# A two-helix minibinder against a betaproteobacterial cupin

The starting design is a 64-residue minibinder that lays two helices across a largely hydrophobic patch on a cupin from Betaproteobacteria. Nothing here is measured in a lab: all structures and outcomes are computed.

Target: MTTQGFVASHAKDARFERGLRSFFEYRDLGIHEATQGRVAAHVIRAAGGAAFLSQPHLHRTAFQLVYVLKGWIEFEYEGQGVVRLEAGSCVYQPPGIRHQELGHSDNVELFEVVLPGDFKTEEVSSVNP

Starting design: MSSSSSSSLEEALAELAEQIIRAFANATDDEERDEAVEEPARLLQQFVRRVFGDDGDDGDDGEQ

Predicted starting complex, target first:
Amino acid sequence: MTTQGFVASHAKDARFERGLRSFFEYRDLGIHEATQGRVAAHVIRAAGGAAFLSQPHLHRTAFQLVYVLKGWIEFEYEGQGVVRLEAGSCVYQPPGIRHQELGHSDNVELFEVVLPGDFKTEEVSSVNP
Amino acid sequence: MSSSSSSSLEEALAELAEQIIRAFANATDDEERDEAVEEPARLLQQFVRRVFGDDGDDGDDGEQ
């Protein structure tokens, strides 16, 4: 019996871990390991408080999708302006789109999928060049 | 085996996105949405096997 390529993660057993100097916690869903790094997927939630400012940035991805499970989050996207996403909202972030998080609710939770599972993030000077 | 597959990969990714969104469509509140995460996680594993052909390639060519 092999667990290669198979994993299950149940909400009732979820464990969230805080990133270094992050206002977000991440629940790893095991997808990165199960797919040998081809895909990553997480549930991401606020650790508390609204006080953070991200820098404008972009990700070197082939695919990135974010679905809001609870609460709300706002982003500014290159060419799209400010987008407020609420529970049930989904955004597809094209490869290399510049964006910046503007804020989120204290209870925000997101489901995020990204390909490849290991990708580079680059800070940029502005959302709209 | 290479395919000239950029349009094929783009189609597969679009289908994946739709499947993920559909997996949440039956969830009607925050708790059900949290629980529904399992289905997209399963879909991702299937997608990788299908698209990248790891370990799962062994059977595809035998069906002629």
């Amino acid at each position: 019996m092999t667990t290669q390529g198979f994993v299950a993660s149940h909400a009732k057993d979820a464990r969230f871990e805080r990133g270094l100097r992050s206002f977000f916690e991440y629940r790893d869903l095991g997808i990165h390991e199960a797919t040998q790094g081809r895909v990553a997927a997480h549930v991401i939630r606020a650790a508390g408080g609204a006080a953070f400012l991200s820098q404008p940035h972009l990700h070197r991805t082939a695919f990135q999708l974010v679905y809001v499970l609870k609460g709300w989050i706002e982003f500014e996207y290159e060419g799209q302006g400010v987008v407020r996403l609420e529970a049930g909202s989904c955004v597809y972030q094209p490869p290399g789109i510049r964006h910046q998080e503007l804020g989120h609710s204290d209870n925000v939770e997101l489901f995020e999928v990204v390909l490849p599972g290991d990708f580079k993030t680059e800070e940029v000077s502005s959302v709209n060049p | 085996m290479s395919s000239s597959s950029s349009s094929s990969l783009e189609e597969a990714l679009a289908e994946l996105a739709e499947q993920i969104i559909r997996a949440f469509a039956n969830a009607t509140d925050d708790e059900e949405r949290d629980e529904a995460v399992e289905e997209p996680a399963r879909l991702l594993q299937q997608f990788v096997r299908r698209v990248f052909g790891d370990d799962g390639d062994d059977g595809d060519d035998g069906e002629q």

On binder helix 1, Leu13 and Ala17 meet target Phe63, Ile20 meets Phe111, Ile21 meets Cys90, and Phe24 covers Tyr67, Leu69 and Phe111. Helix 2 begins with Asp30, Arg33 and Asp34 beside target Leu69 and Lys70. Its Val37, Pro40, Leu44 and Val48 continue along the patch, and Phe52 reaches target Arg38.

Each mutant is made from, and compared with, the parent: the best design so far.

## 1. I21V+D30W+F52T

The binder is changed by I21V+D30W+F52T, and predicted binding is severely impaired. In the parent, these positions touch target Cys90, Lys70 and Arg38, respectively. Valine and threonine shorten two of those side chains, while tryptophan removes a negative charge beside the lysine. The mutant cannot be placed reliably, so the cause stays unresolved.

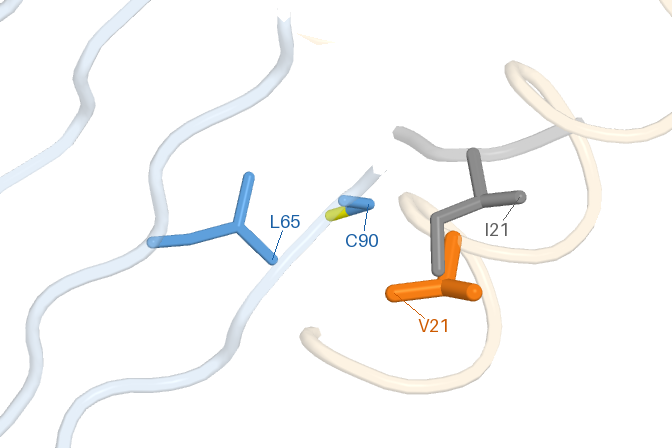
I21V near target Leu65 and Cys90, with the old side chain gray, the new one orange and target residues blue. In every panel, a dashed line is a polar contact in that particular model; the discussion ignores those that don't recur across predictions.

## 2. D34E+A41K

Once D34E+A41K is in the sequence, affinity is expected to be far lower. Binder Asp34 forms a salt bridge with target Lys70, close to the like-charged Glu109, and glutamate extends that charge outward. Binder Ala41, which grazes target Ile31, becomes long and positive. With no dependable model of the complex, contacts cannot explain the drop.

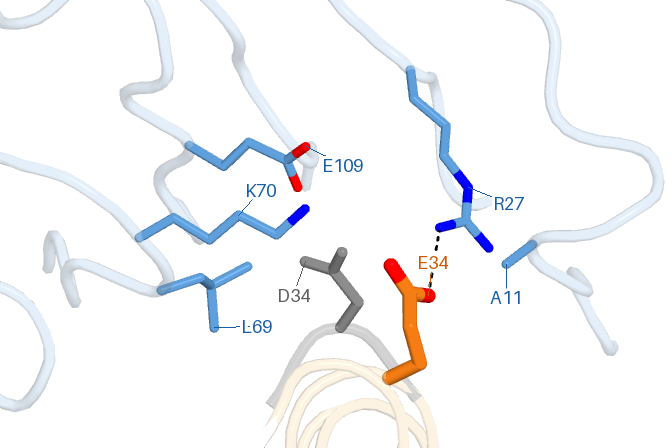
D34E with target Ala11, Arg27, Leu69, Lys70 and Glu109.

## 3. R33V+L44F

R33V+L44F yields a binder predicted to grip the target much less firmly than the parent. Binder Arg33 lies against target Leu69 and hydrogen-bonds to its backbone, while Leu44 nestles among target Ile31, Val39 and Val113. Valine lacks arginine's reach, and phenylalanine may crowd the leucine's site. The mutant's position is uncertain, and either edit could be responsible.

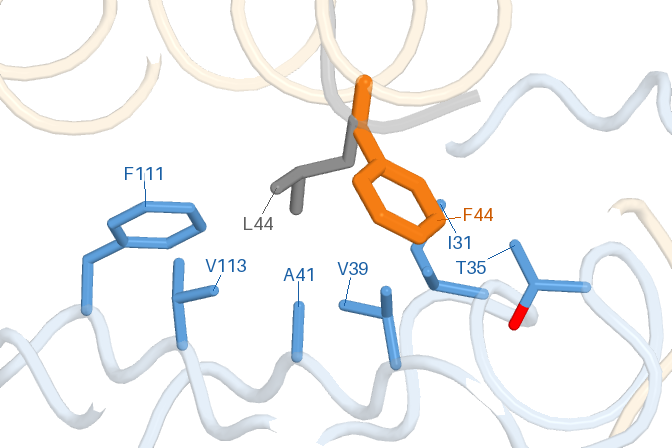
L44F laid onto the parent's pose, among target Ile31, Val39, Phe111 and Val113.

## 4. I20F+R33V+D54E

I20F+R33V+D54E makes predicted binding much weaker, with no convincing placement. Binder Ile20 touches target Phe111, where an added ring might not fit, and Arg33 is again shortened. Asp54, in the binder's tail, has no lasting target contact, so the two helix edits are the likelier causes.

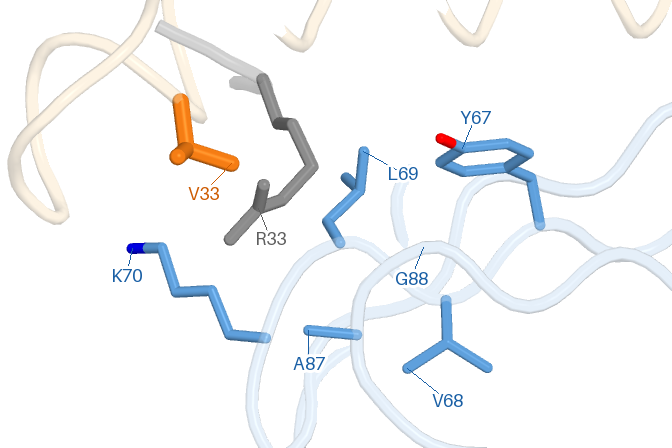
R33V near target Tyr67, Leu69 and Lys70.

## 5. F24Y+E38Q+L44F

With F24Y+E38Q+L44F, a large loss of binding is predicted. Tyrosine adds a hydroxyl where binder Phe24 meets target Tyr67, Leu69 and Phe111, which may be costly in such greasy surroundings. Glutamine neutralizes binder Glu38, a hydrogen-bond partner of target His10. The complex is too uncertain to interpret, and L44F, now in two poor mutants, is isolated in neither.

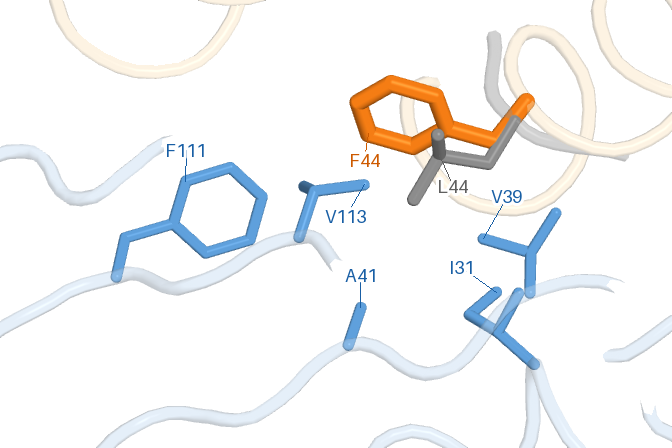
L44F among target Ile31, Val39, Phe111 and Val113.

## 6. E18S+D34E+F52Y

Once E18S+D34E+F52Y is in place, computed affinity is higher, and this mutant becomes the parent. Binder position 18 has no persistent contact before or after. Tyr52 rests against target Arg38 as phenylalanine did, and a hydroxyl plausibly suits that polar neighbor. Glu34 loses the salt bridge to target Lys70 and stays near Glu109. These contacts do not explain the gain, but D34E is evidently tolerated here.

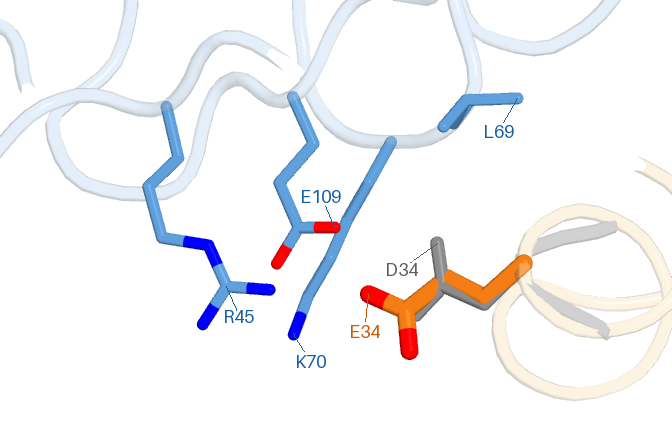
D34E with target Arg45, Leu69, Lys70 and Glu109.

## 7. L16V+E34P

L16V+E34P gives a binder expected to hold the target far less firmly than the parent. Binder Leu16 only brushes target Phe63, so valine has little contact to lose. Proline removes the charge near target Glu109, but it also lacks a backbone hydrogen-bond donor and may distort helix 2. No trustworthy complex emerges to check this.

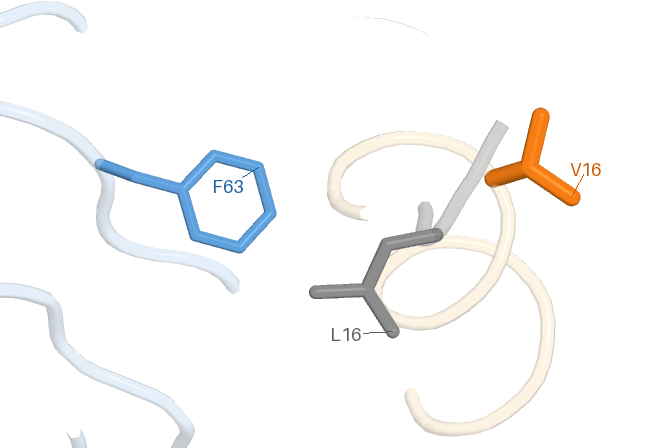
L16V laid onto the parent's pose, beside target Phe63.

## 8. F24L+R33G+D54A

F24L+R33G+D54A makes modelled binding much weaker and leaves the binder's location unsettled. Binder Phe24 and Arg33 both contact target Leu69, and both shrink, which probably leaves it poorly covered. Glycine may also loosen the helix. The tail edit removes no lasting contact.

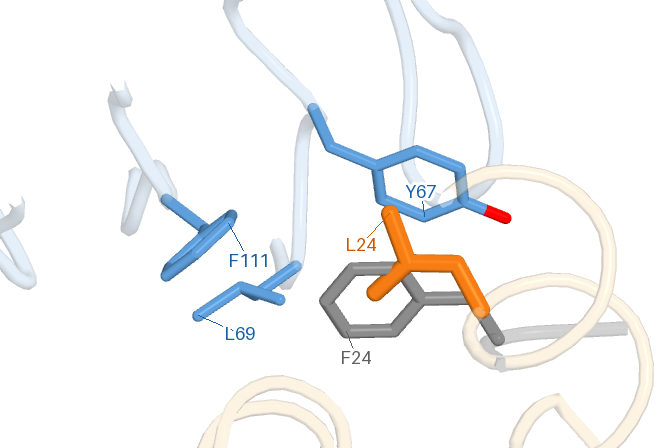
F24L laid onto the parent's pose, against target Tyr67, Leu69 and Phe111.

## 9. R33N+D54H

The binder takes R33N+D54H, and a large impairment is predicted. Asn33 still touches target Leu69 but loses the hydrogen bond to its backbone. Binder Val37 also leaves Leu69, and Asp30 leaves Lys70. New contacts, from binder Ile20 to target Phe111 and Glu34 to Ala11, do not compensate. Position 54 stays clear of the interface, so the likelier cause is that the shorter side chain at 33 unsettles this end of helix 2.

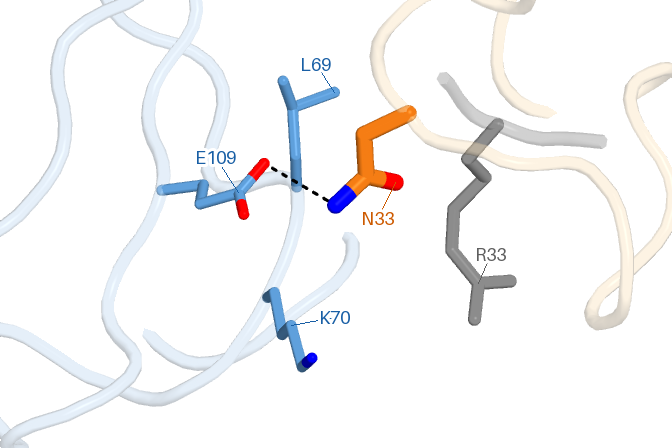
R33N near target Leu69, Lys70 and Glu109, with the parent laid onto the mutant's pose.

## 10. F24L+D30E+V37G

Once F24L+D30E+V37G is introduced, predicted affinity is far lower. Binder Val37 sits among target Leu29, Val43, Leu69 and Phe111, and Phe24 shares the last two. Shrinking both probably hollows out the interface, though no reliable structure shows it. D30E keeps the negative charge beside target Lys70 and is the mildest change.

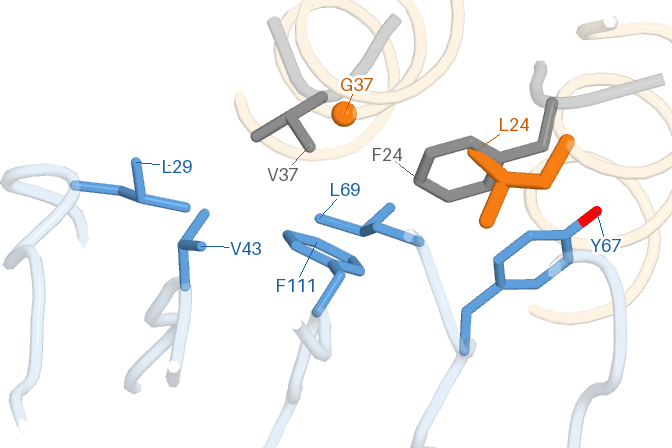
F24L and V37G laid onto the parent's pose, with target Leu29, Val43, Tyr67, Leu69 and Phe111.

## 11. I20V+V37M

I20V+V37M yields a much looser predicted grip than the parent's, with no clear binding position. In this parent, binder Ile20 only skims target Leu65, Phe111 and Val113, and valine reaches less far. Methionine keeps position 37 hydrophobic, but its long, flexible chain may fit poorly between target Leu29 and Phe111. The two effects cannot be separated.

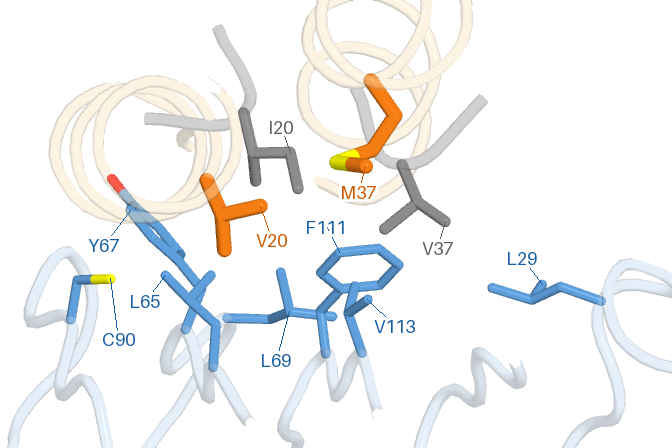
V37M and I20V laid onto the parent's pose, near target Leu29, Leu65, Leu69, Phe111 and Val113.

## 12. V37I+P40A+G59A

V37I+P40A+G59A makes predicted binding stronger, and all three edits carry forward. Ile37 keeps target Leu29 and Val43 but gives up Leu69 and Phe111. Ala40 touches Phe111 as proline did, and may let helix 2 run more regularly. Position 59 stays off the interface.

Elsewhere, binder Ile20 settles against target Phe111, Ile21 reaches Tyr67, Asp30 forms a salt bridge with Lys70, and Glu34 moves away from Glu109. Binder Arg33 loses its hydrogen bond, so that bond appears dispensable. The pattern suggests that both helices reseat, with no single edit clearly responsible.

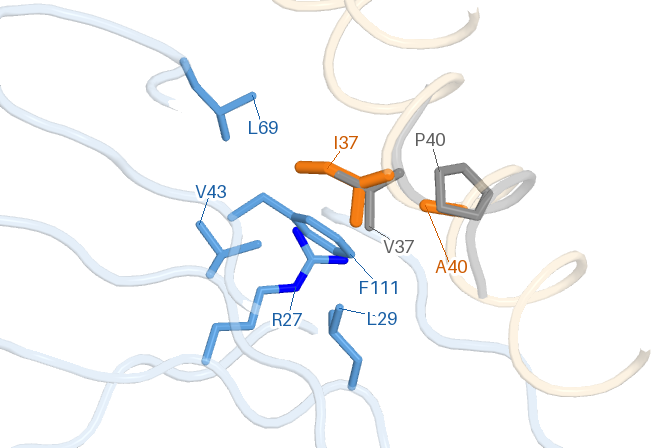
V37I and P40A near target Leu29, Val43, Leu69 and Phe111, with the parent laid onto the mutant's pose.

## 13. F24L+E34K

The parent is altered by F24L+E34K, and predicted binding suffers. Leu24 keeps target Tyr67 and Phe111 but misses Leu69, and binder Ile21 slips off Tyr67. In this parent, Glu34 forms a salt bridge with target Arg27 and a hydrogen bond to the backbone of Ala11. Lysine loses both, though it still touches Ala11. Thinner packing and the reversed charge could each contribute.

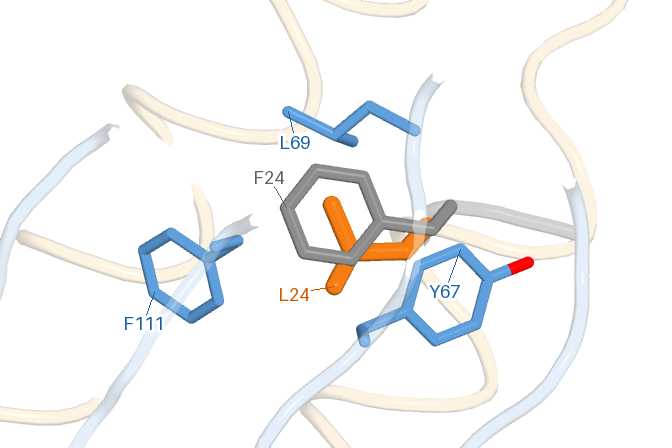
F24L with target Tyr67, Leu69 and Phe111.

## 14. L13F+F24D

With L13F+F24D in the sequence, affinity is expected to fall sharply. Binder Leu13, against target Phe63 and Leu115, becomes bulkier. Aspartate at 24 puts a charge where the ring covered target Tyr67, Leu69 and Phe111. Burying it is probably the larger cost, but the mutant has no credible bound structure to confirm that.

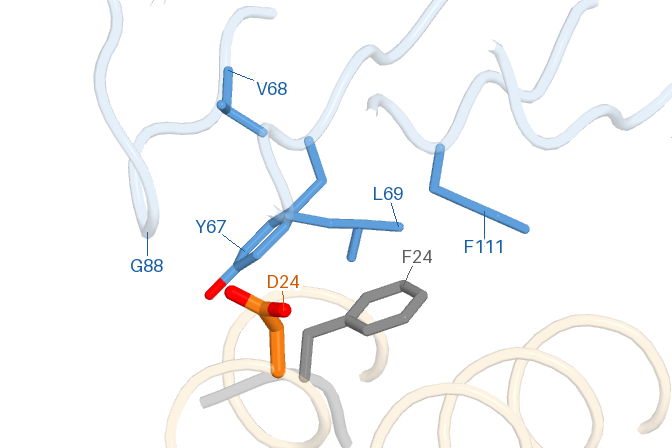
F24D laid onto the parent's pose, near target Tyr67, Leu69 and Phe111.

## 15. A25L+D58S

A25L+D58S produces a binder predicted to grip less firmly than the parent. Binder position 25 only grazes target Tyr67, whether as alanine or leucine, so the added bulk gains no packing. Position 58 in the tail has no regular contact in either form. The contacts leave this decline unexplained.

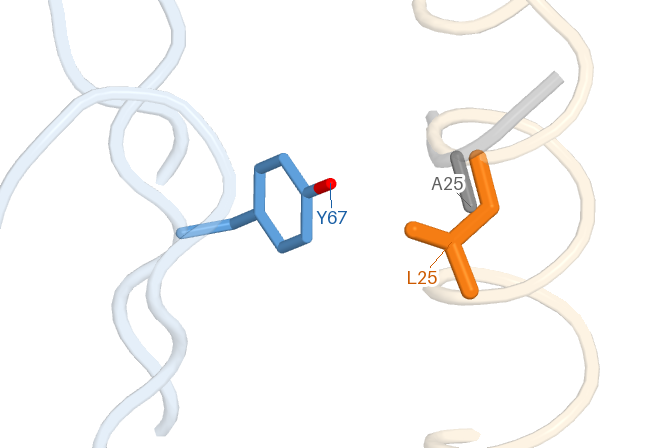
A25L beside target Tyr67.

## 16. L13K+A41K

L13K+A41K makes computed binding stronger, and both edits are kept. Lys13 gives up target Leu115, retains Phe63, and adds contact with Ala62, including a hydrogen bond to its backbone. Lys41 lies along target Leu29 and Ile31, where alanine only brushed the latter. Lysine may suit these sites because its carbon chain can pack while its charged tip stays exposed.

Binder Leu16 also closes on target Phe63, and Ile20 on Leu65, while Glu34 leaves Ala11 and Glu38 loses its hydrogen bond to His10. A41K also appears in the poor mutant 2, so its effect may depend on the surrounding sequence.

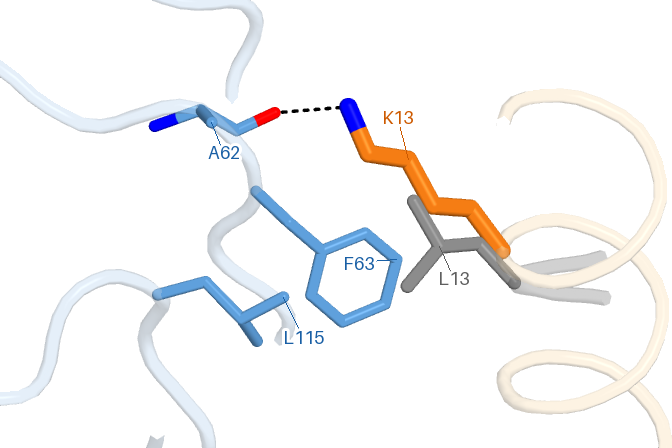
L13K with target Ala62, Phe63 and Leu115.

## The resulting design

Mutant 16 is the best overall, with a confidently modelled interface and far better predicted binding than the start. It carries L13K+E18S+D34E+V37I+P40A+A41K+F52Y+G59A.

Final sequence: MSSSSSSSLEEAKAELASQIIRAFANATDDEEREEAIEEAKRLLQQFVRRVYGDDGDDADDGEQ

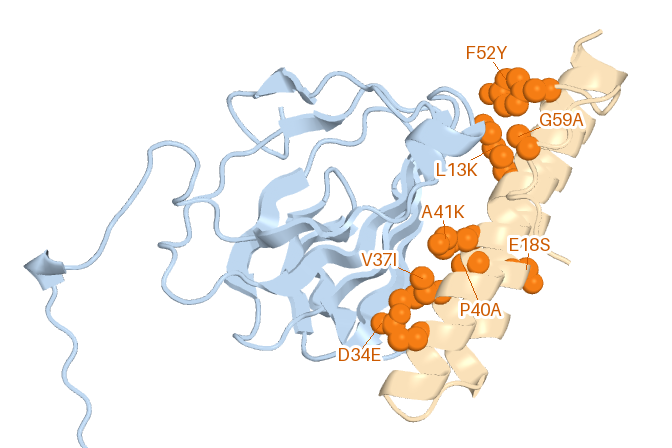
The final complex, with the target pale blue, the binder pale orange and side chains that differ from the start as orange spheres.

## What the target wants

The predictions favor continuous hydrophobic cover from both helices. On binder helix 1, Leu16, Ala17, Ile20 and Ile21 span target Phe63, Leu65, Tyr67, Cys90 and Phe111, and Phe24 lays a ring across Tyr67, Leu69 and Phe111. On helix 2, the favored set is a branched Ile37 against target Leu29 and Val43, a small Ala40 over Phe111, Leu44 and Val48 around Val39, and Phe47 against Leu115.

Around that core, the predictions favor acids at binder positions 30 and 34, paired with target Lys70 and Arg27, and a long Arg33 over Leu69. Lysines fit at 13 and 41, and tyrosine at 52 against target Arg38. The binder's tail makes no steady contact.

Every mutant that replaces binder Phe24, Arg33 or Leu44 is predicted to bind worse, as are those with glycine or methionine at 37, or proline or lysine at 34. These are the changes to avoid, with the caution that every edit is tested in combination with others.